The target was a bacterial dinitrogenase iron-molybdenum cofactor biosynthesis domain-containing protein.

Target sequence: MKVCIPVQENKGLESIAYNHFGSAPFFLIYDLESEQIKVIENEDLHHAHGMCQPLKALGGEMVDAILVGGIGAGALMKLSNQGIKAYRVANETVLKNIERLKRNELAEFSMNNSCDHHDCGH

Starting antibody Fv, with VH and VL each numbered sequentially: VH: EVQLVESGGGLVQPGGSLRLSCAASEITFRFSTLRWVRQAPGKGLEWVSDILTGKLKDYADSVKGRFSISRDNSKNTMYLQMSDLRAEDTAVYYCARYWRQSGTLSAVWGQGTTVTVSS VL: DIQMTQSPASLSASVGDRVTISCQASQDIDYFLNWYQHKPGRAPKLLIFDASNLQTGVPSRFSGSGSGTHFTLTISSLQPEDIATYYCLQFYSGPVTFGGGTKVEIK

Structure prediction before any mutation:
């Protein structure tokens, strides 16, 4: 499972998770299985207009999830259409947020509250 | 409908031991956080312990070193081993199971089992 | 340890009234807060998770708001079946802690 964590400064796992996806200068791609980190500089920063194309900012990297402090409804819909989940981070380091993700403590962003339990996935 | 059933409560002398069990019949505990919460007579709710995995456990300060939480996923059962019991451990003990799925939280509670510590 | 302070400790209101219960954390706990309803002789019931998410099967008259250190549970139109004690719980860091509870009664 690969996750993307937007950060303002690249300090590896000690980076602070960023509150805004489209305006983050860096993205950390962390592979939960291999524990490897890849860093991507956000080249779309100067054209971040209305929560830019989130997949374009990743430069073609395949990820399963985004860990971020906030995300707009338009960006969330685009990620969801590609099967990418978005989780709400604590205002903590990347490492601590990865630990929370592994413990299943992070809320998942959704367009509404969860679908009612009768109609979800139908 | 999923239901949790606590058992193992009873009357015990100070310094004694009890083991509480929490069992489910229709769910797997795998990937779930399991929790013990207690309520002493006339008091509010108090968190006792959580377990996610055999190594990821935590305890309230009031019970550290005396209580031990464990789980057996093959039996869908959680345990609370209580040792060196004191009068202030007298309470109704509830078990709970939490599981996040697709932006929702499944939360299921038992009806409680009573522990009374008195001489 | 993170201390959770609820207010008021008790309240009485009429059916149909808007009821507001607050919970104050001793430090920033982000969104890691749940609200529970507890009726005598019954198991606790999760109402709100992650500060603001309504649990499945809970009436829409219940809502939660807040983040950081100040959180609110609101019942928009109190019903007779809402007589209970309400608790907040933080799970930001261990040990997990409940608030002291707010007892809600009908006049």
């Amino acid at each position: 499972m690969k996750v993307c964590i937007p950060v303002q400064e690249n300090k590896g796992l000690e980076s602070i998770a960023y509150n805004h996806f489209g305006s983050a200068p860096f993205f950390l791609i962390y592979d939960l299985e291999s524990e490897q980190i890849k860093v991507i500089e956000n080249e779309d920063l100067h054209h971040a207009h209305g929560m830019c194309q989130p997949l374009k900012a990743l430069g073609g990297e395949m990820v399963d999830a985004i860990l971020v402090g906030g995300i707009g409804a338009g960006a969330l819909m685009k990620l969801s259409n590609q099967g990418i989940k978005a989780y709400r981070v604590a205002n903590e380091t990347v490492l601590k947020n990865i630990e929370r993700l592994k413990r299943n403590e992070l809320a998942e962003f959704s367009m509404n509250n969860s679908c009612d339990h009768h109609d979800c996935g139908h | 409908e999923v239901q949790l059933v606590e058992s193992g409560g009873g009357l015990v002398q100070p310094g004694g031991s009890l083991r509480l069990s929490c069992a489910a019949s229709e769910i797997t505990f795998r990937f779930s956080t399991l929790r013990w919460v207690r309520q002493a007579p006339g008091k509010g709710l108090e968190w006792v312990s959580d377990i996610l995995t055999g190594k990821l456990k935590d305890y309230a300060d009031s019970v550290k070193g005396r209580f031990s939480i464990s789980r057996d996923n093959s039996k869908n059962t959680m345990y609370l081993q209580m040792s060196d019991l004191r009068a202030e451990d007298t309470a109704v003990y509830y078990c709970a199971r939490y599981w996040r799925q697709s932006g929702t939280l499944s939360a299921v509670w038992g009806q409680g089992t009573t522990v009374t510590v008195s001489s | 340890d993170i201390q959770m302070t609820q207010s008021p400790a008790s309240l009485s209101a009429s059916v149909g009234d808007r009821v507001t219960i607050s919970c104050q954390a001793s430090q920033d706990i982000d969104y890691f807060l749940n609200w529970y309803q507890h009726k005598p002789g019954r198991a606790p019931k999760l109402l709100i998770f992650d500060a603001s998410n309504l649990q499945t099967g809970v009436p829409s008259r219940f809502s939660g708001s807040g983040s950081g250190t100040h959180f609110t549970l609101t019942i928009s139109s109190l019903q007779p079946e809402d007589i209970a004690t309400y608790y907040c719980l933080q799970f930001y860091s261990g040990p997990v802690t409940f608030g002291g509870g707010t007892k809600v009664e009908i006049k």

All structures and outcomes here were predicted rather than measured, and may not reflect real binding.

## Candidate 1: VH L56D

The VH L56D variant was predicted to bind more strongly than the starting design. In CDR-H2, Leu56 had only grazed target Arg103, and the aspartate made no lasting contact. A negative charge may suit the surroundings of that arginine better than an exposed leucine, although no salt bridge appeared. The swap was kept.

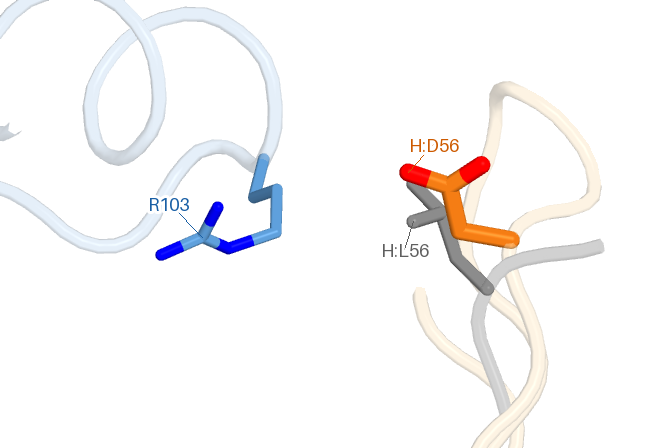
VH L56D near target Arg103, with the old side chain gray, the new one orange and the target blue. The close-ups each come from a single predicted structure, whose polar contacts are dashed; the discussion ignores those that don't recur across predictions.

## Candidate 2: VL D30N+N53K

Introduced together, VL D30N+N53K were a setback for predicted binding and were dropped. In CDR-L1, Asn30 still rested against target Ala90 but lost the aspartate's hydrogen bond to the target Asn91 backbone. In CDR-L2, Lys53 traded a faint contact with target Asn113 for a hydrogen bond to the target Glu108 backbone. The lost bond may have outweighed the new one, but neither swap was tried alone.

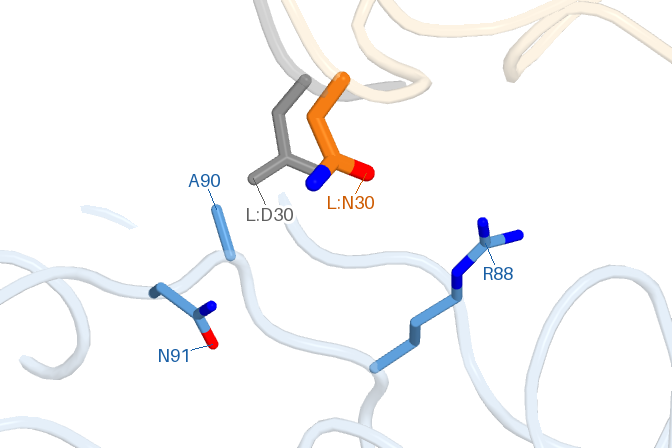
VL D30N beside target Arg88, Ala90 and Asn91.

## Candidate 3: VH R100N + VL F91Y

Computationally, the binder carrying VH R100N + VL F91Y bound far less well than the best design so far. In CDR-H3, Arg100 had hydrogen-bonded to the target Asn104 backbone and lain against target Asn104 and Leu106. In CDR-L3, Phe91 had brushed target Arg100 and Glu105. The variant could not be placed reliably and was discarded. Asparagine may lack the reach needed, though the tyrosine could also have contributed.

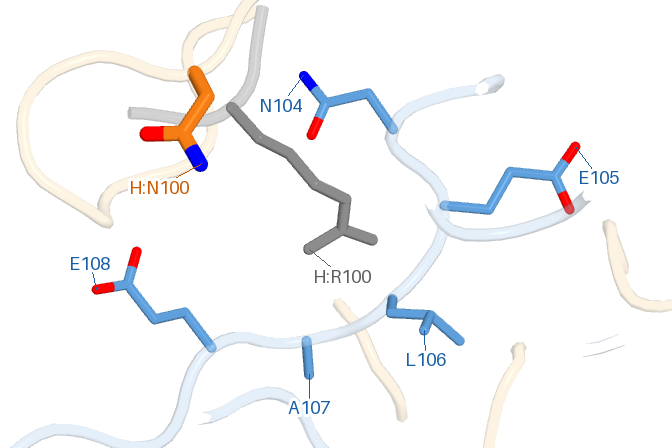
VH R100N overlaid on the earlier pose, with target residues Asn104 through Glu108.

## Candidate 4: VH S102D + VL Y92V

With VH S102D + VL Y92V, the binder's modelled hold was much weaker, and the pair was dropped. In CDR-L3, valine kept the backbone hydrogen bond to target Arg100 but lost the tyrosine's hydrogen bond to target Glu92 and its packing against both residues. In CDR-H3, Ser102 had only skimmed target Glu108. Aspartate gained a salt bridge with target Lys85 and a backbone hydrogen bond to Glu108, but brought its charge close to that glutamate. Lost packing, repulsion or both could explain the result.

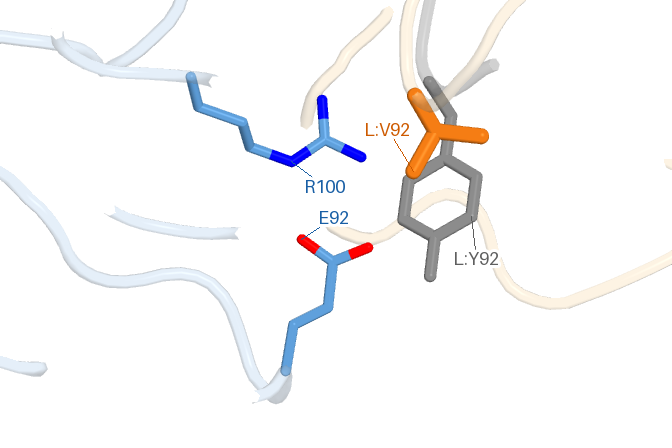
VL Y92V with target Glu92 and Arg100.

## Candidate 5: VH R100I + VL D30L

The VH R100I + VL D30L variant was predicted to bind far less strongly than the best design so far and was set aside. No trustworthy pose emerged. The old side chains had hydrogen-bonded to the target backbone at Asn104 and Asn91, respectively. Neither hydrocarbon replacement can do so, which plausibly accounts for the loss.

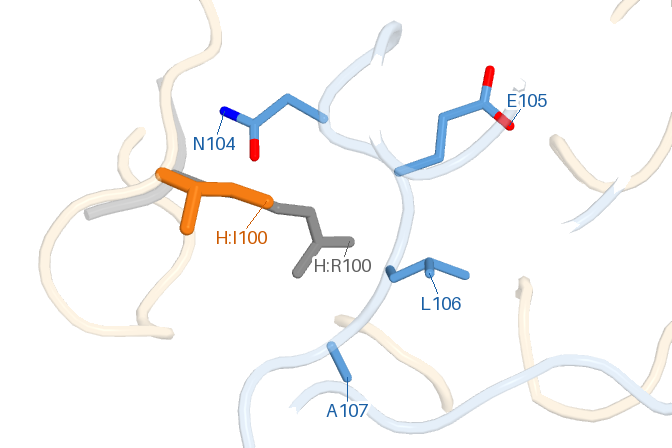
VH R100I overlaid on the earlier pose, with target residues Asn104 through Ala107.

## Candidate 6: VH Y98F

On its own, VH Y98F was a setback for computed binding and was not kept. Neither residue at this CDR-H3 position touched the target consistently, so the contacts did not explain the result. The hydroxyl might help support the loop.

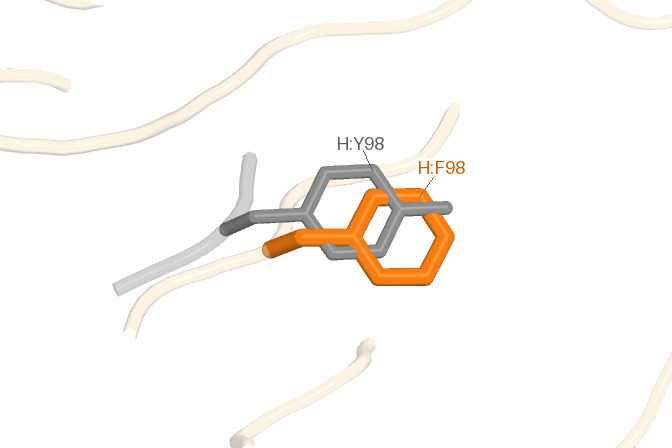
VH Y98F, with no target residue close enough to draw.

## Candidate 7: VH G54S

Computationally, the binder carrying VH G54S bound comparably to the best design so far, which stayed in place. Neither glycine nor serine at this CDR-H2 position engaged the target, and the small added side chain seemed to be tolerated.

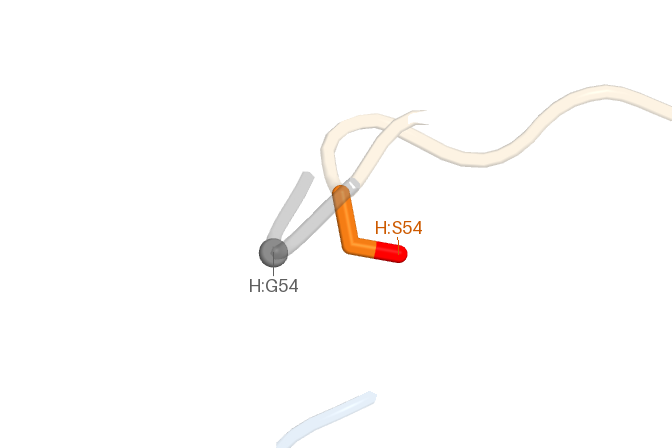
VH G54S, with no target residue in range.

## Candidate 8: VH R100T + VL F91I

In the VH R100T + VL F91I variant, the predicted hold was much weaker, and neither swap was retained. There was no dependable pose to inspect. Threonine is probably too short to replace the arginine against target Asn104 and Leu106, while isoleucine removed a ring at the edge of target Arg100 and Glu105. Their effects could not be separated.

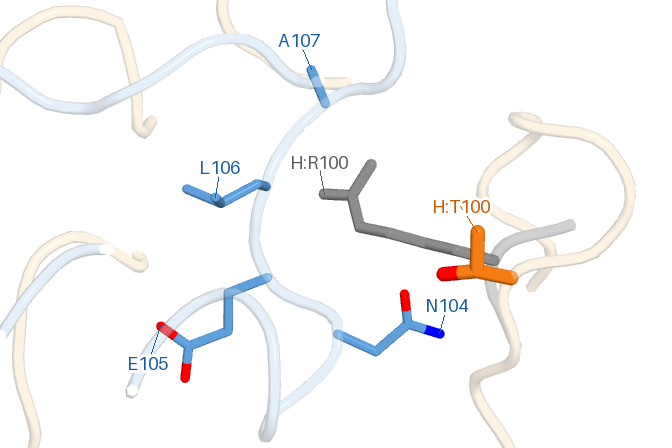
VH R100T overlaid on the earlier pose, with target residues Asn104 through Ala107.

## Candidate 9: VL Y31G+D50A

The VL Y31G+D50A variant was expected to bind far less strongly than the best design so far and was dropped. In CDR-L1, Tyr31 had packed against target Arg88 and Ala107 and hydrogen-bonded to both backbones. In CDR-L2, Asp50 had also leaned on that alanine. Trimming both side chains presumably emptied this patch, although the variant's placement was too uncertain to confirm it.

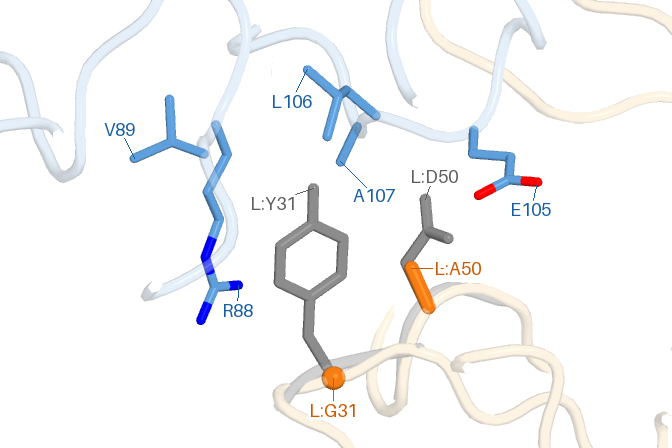
VL Y31G+D50A overlaid on the earlier pose, with target Arg88, Val89 and Glu105 through Ala107.

## Candidate 10: VH S32D + VL D30E

Introduced into this binder, VH S32D + VL D30E improved predicted binding, and both were carried forward. VL Glu30 kept the contact with target Ala90 and the bond to the target Asn91 backbone, and its longer side chain also packed against Asn91. In CDR-H1, Asp32 lightly touched target Asn104, whereas serine had made no regular contact.

Elsewhere, the VH Phe31 backbone gained a hydrogen bond to target Asn104 and VL Phe91 settled against target Glu105, while VL Tyr92 lost its bond and packing with target Glu92. The benefit may have come from this wider adjustment and could not be assigned to either swap.

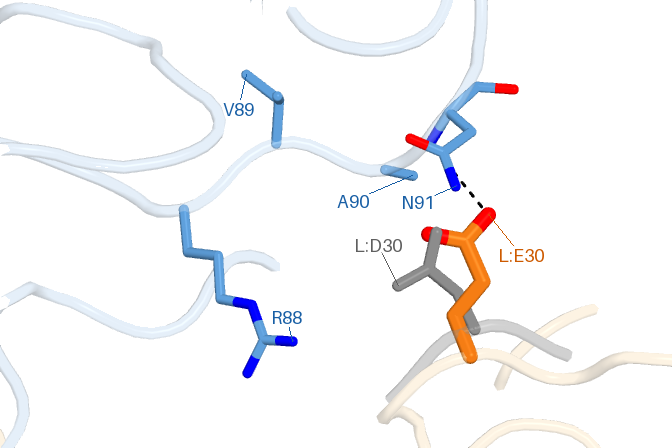
VL D30E beside target residues Arg88 through Asn91.

## Candidate 11: VH F31N+G54S

Computationally, the binder carrying VH F31N+G54S bound more favorably and became the best design so far. VH Asn31 preserved the backbone hydrogen bond to target Asn104 and added a bond to the target Lys102 backbone, which a phenylalanine side chain cannot make. VH Ser54 again stayed clear of the target. Its earlier neutral result pointed to F31N as the likelier cause, though that comparison involved a different parent design.

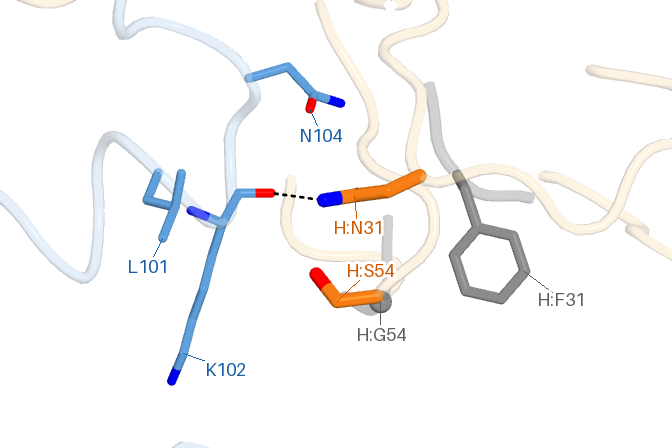
VH F31N+G54S with target Leu101, Lys102 and Asn104.

## Candidate 12: VH R100E + VL E30K

With VH R100E + VL E30K, the modelled hold was much weaker, and both charge reversals were discarded. VH Arg100 had by now been bonding to the target backbone at Asn104, Glu105 and Leu106. The variant sat differently, with VH Glu100 forming a salt bridge to target Lys78 and contacting target Asn81 and Gln82. VL Lys30 lost the contacts with target Ala90 and Asn91 and found no steady substitute. Exchanging hydrogen-bond donors and acceptors probably spoiled the fit to the original site.

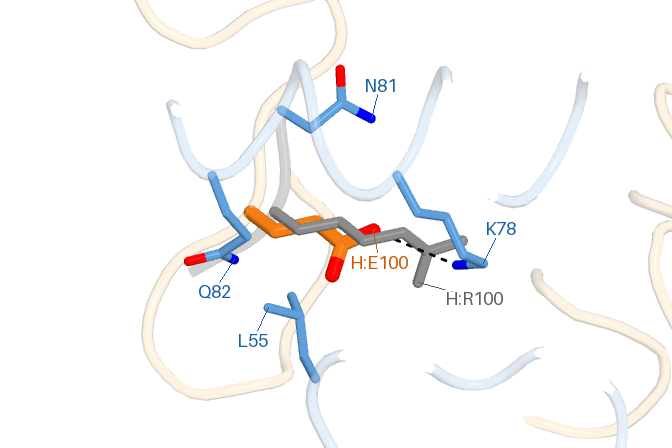
VH R100E with the old binder overlaid on the new pose, near target Leu55, Lys78, Asn81 and Gln82.

## Candidate 13: VH K55G+Y98F

The VH K55G+Y98F variant was predicted to bind far less strongly than the best design so far and was not kept. It had no reliable pose, and neither position had been in steady contact, so the interface offered no explanation. Y98F had already hurt alone, and glycine may additionally have loosened CDR-H2.

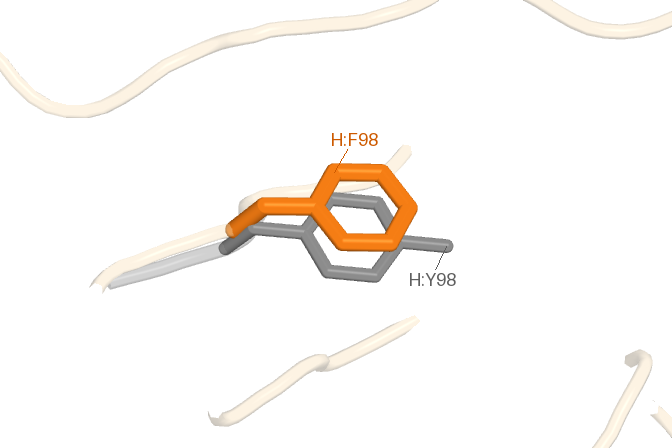
VH Y98F overlaid on the earlier pose, with no target residue nearby.

## Candidate 14: VL Y31H+Y92L

Together, VL Y31H+Y92L were a large setback for predicted binding and were dropped. The pose changed: VL residue 31 left target Arg88 and Ala107 for Gly60 and Met62, and the backbone bond from VL residue 92 moved from target Arg100 to Gln82. The smaller side chains may have been unable to anchor the original arrangement.

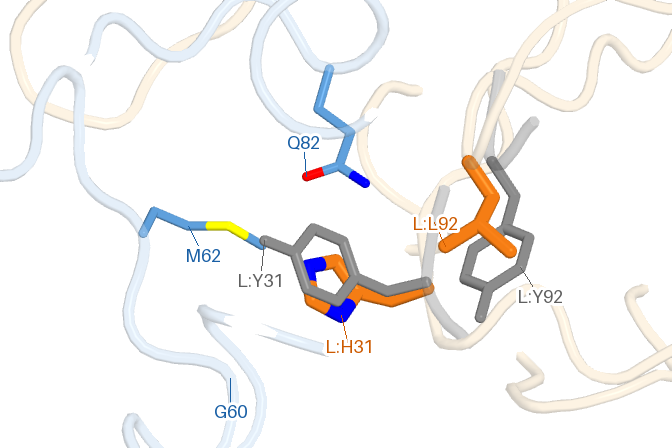
VL Y31H+Y92L with the old binder overlaid on the new pose, near target Gly60, Met62 and Gln82.

## Candidate 15: VH D56L

Computationally, the binder carrying VH D56L bound less favorably than the best design so far, so aspartate stayed. This reversal agreed with the first candidate, although neither residue made a persistent target contact that would explain the preference.

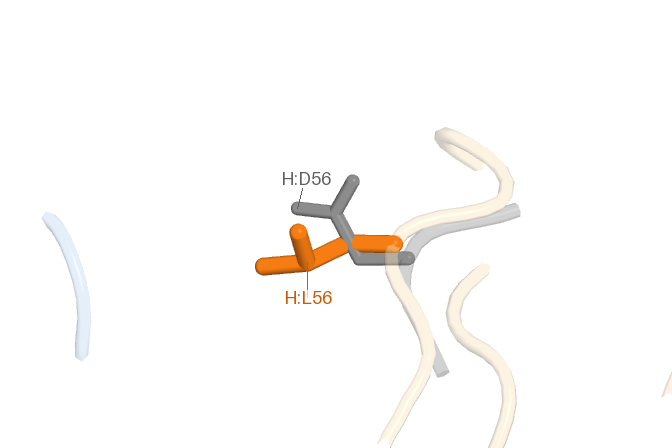
VH D56L, with no target residue close enough to show.

## Candidate 16: VL V96K

In the VL V96K variant, the predicted hold was essentially unchanged, and the swap was not adopted. In CDR-L3, lysine just reached target Glu105, whereas valine had made no stable contact. Hydrogen bonds also appeared from the VH Ser102 backbone to target Glu108 and from VL Tyr92 to target Glu92, without a net benefit.

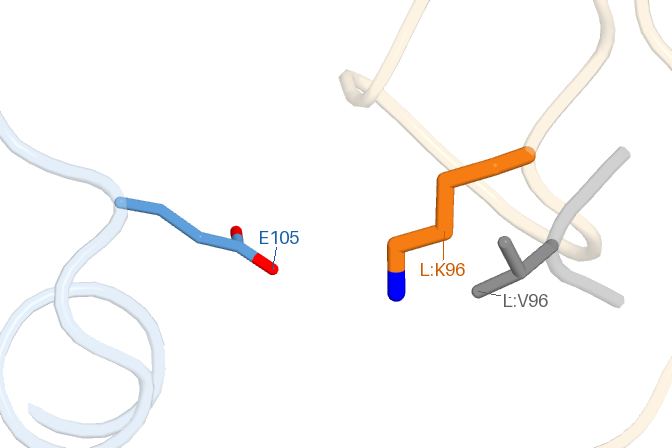
VL V96K near target Glu105.

## The best design and what the predictions favored

Candidate 11 was the best overall. It carried VH F31N+S32D+G54S+L56D and VL D30E, and was predicted to bind far better than the start, with a confidently modelled interface.

Final sequence: VH: EVQLVESGGGLVQPGGSLRLSCAASEITFRNDTLRWVRQAPGKGLEWVSDILTSKDKDYADSVKGRFSISRDNSKNTMYLQMSDLRAEDTAVYYCARYWRQSGTLSAVWGQGTTVTVSS VL: DIQMTQSPASLSASVGDRVTISCQASQDIEYFLNWYQHKPGRAPKLLIFDASNLQTGVPSRFSGSGSGTHFTLTISSLQPEDIATYYCLQFYSGPVTFGGGTKVEIK

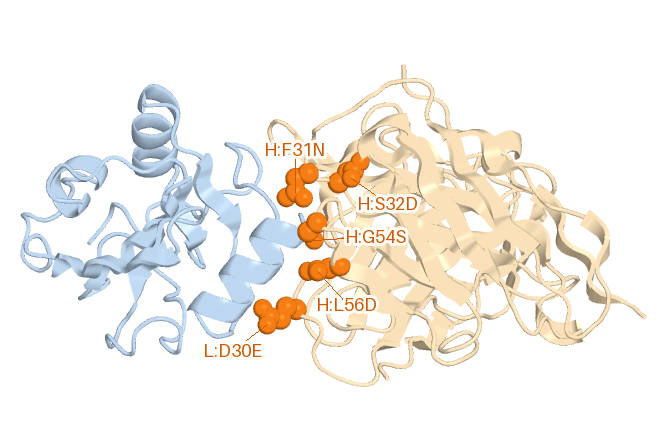
The final complex, with the target pale blue, the binder pale orange and the changed side chains as orange spheres.

The predictions favored side chains that hydrogen-bond to the target's exposed backbone: arginine at VH 100 for target Asn104 through Leu106, tyrosine at VL 31 for target Arg88 and Ala107, glutamate at VL 30 for target Asn91, and asparagine at VH 31 for target Lys102. Packing came from VL Phe32, Asp50 and Phe91 and from VH Leu52, while the backbones of VH Gly103 and VL Tyr92 added hydrogen bonds. Most evidence for these positions came from paired swaps or contacts alone. Single swaps supported aspartate at VH 56 and tyrosine at VH 98, despite their lack of steady contacts.

The predictions argued against replacing VH Arg100, removing the negative charge at VL 30, or shrinking VL Tyr31 or Tyr92. Every candidate that included such a change fared worse, even when it gained a salt bridge.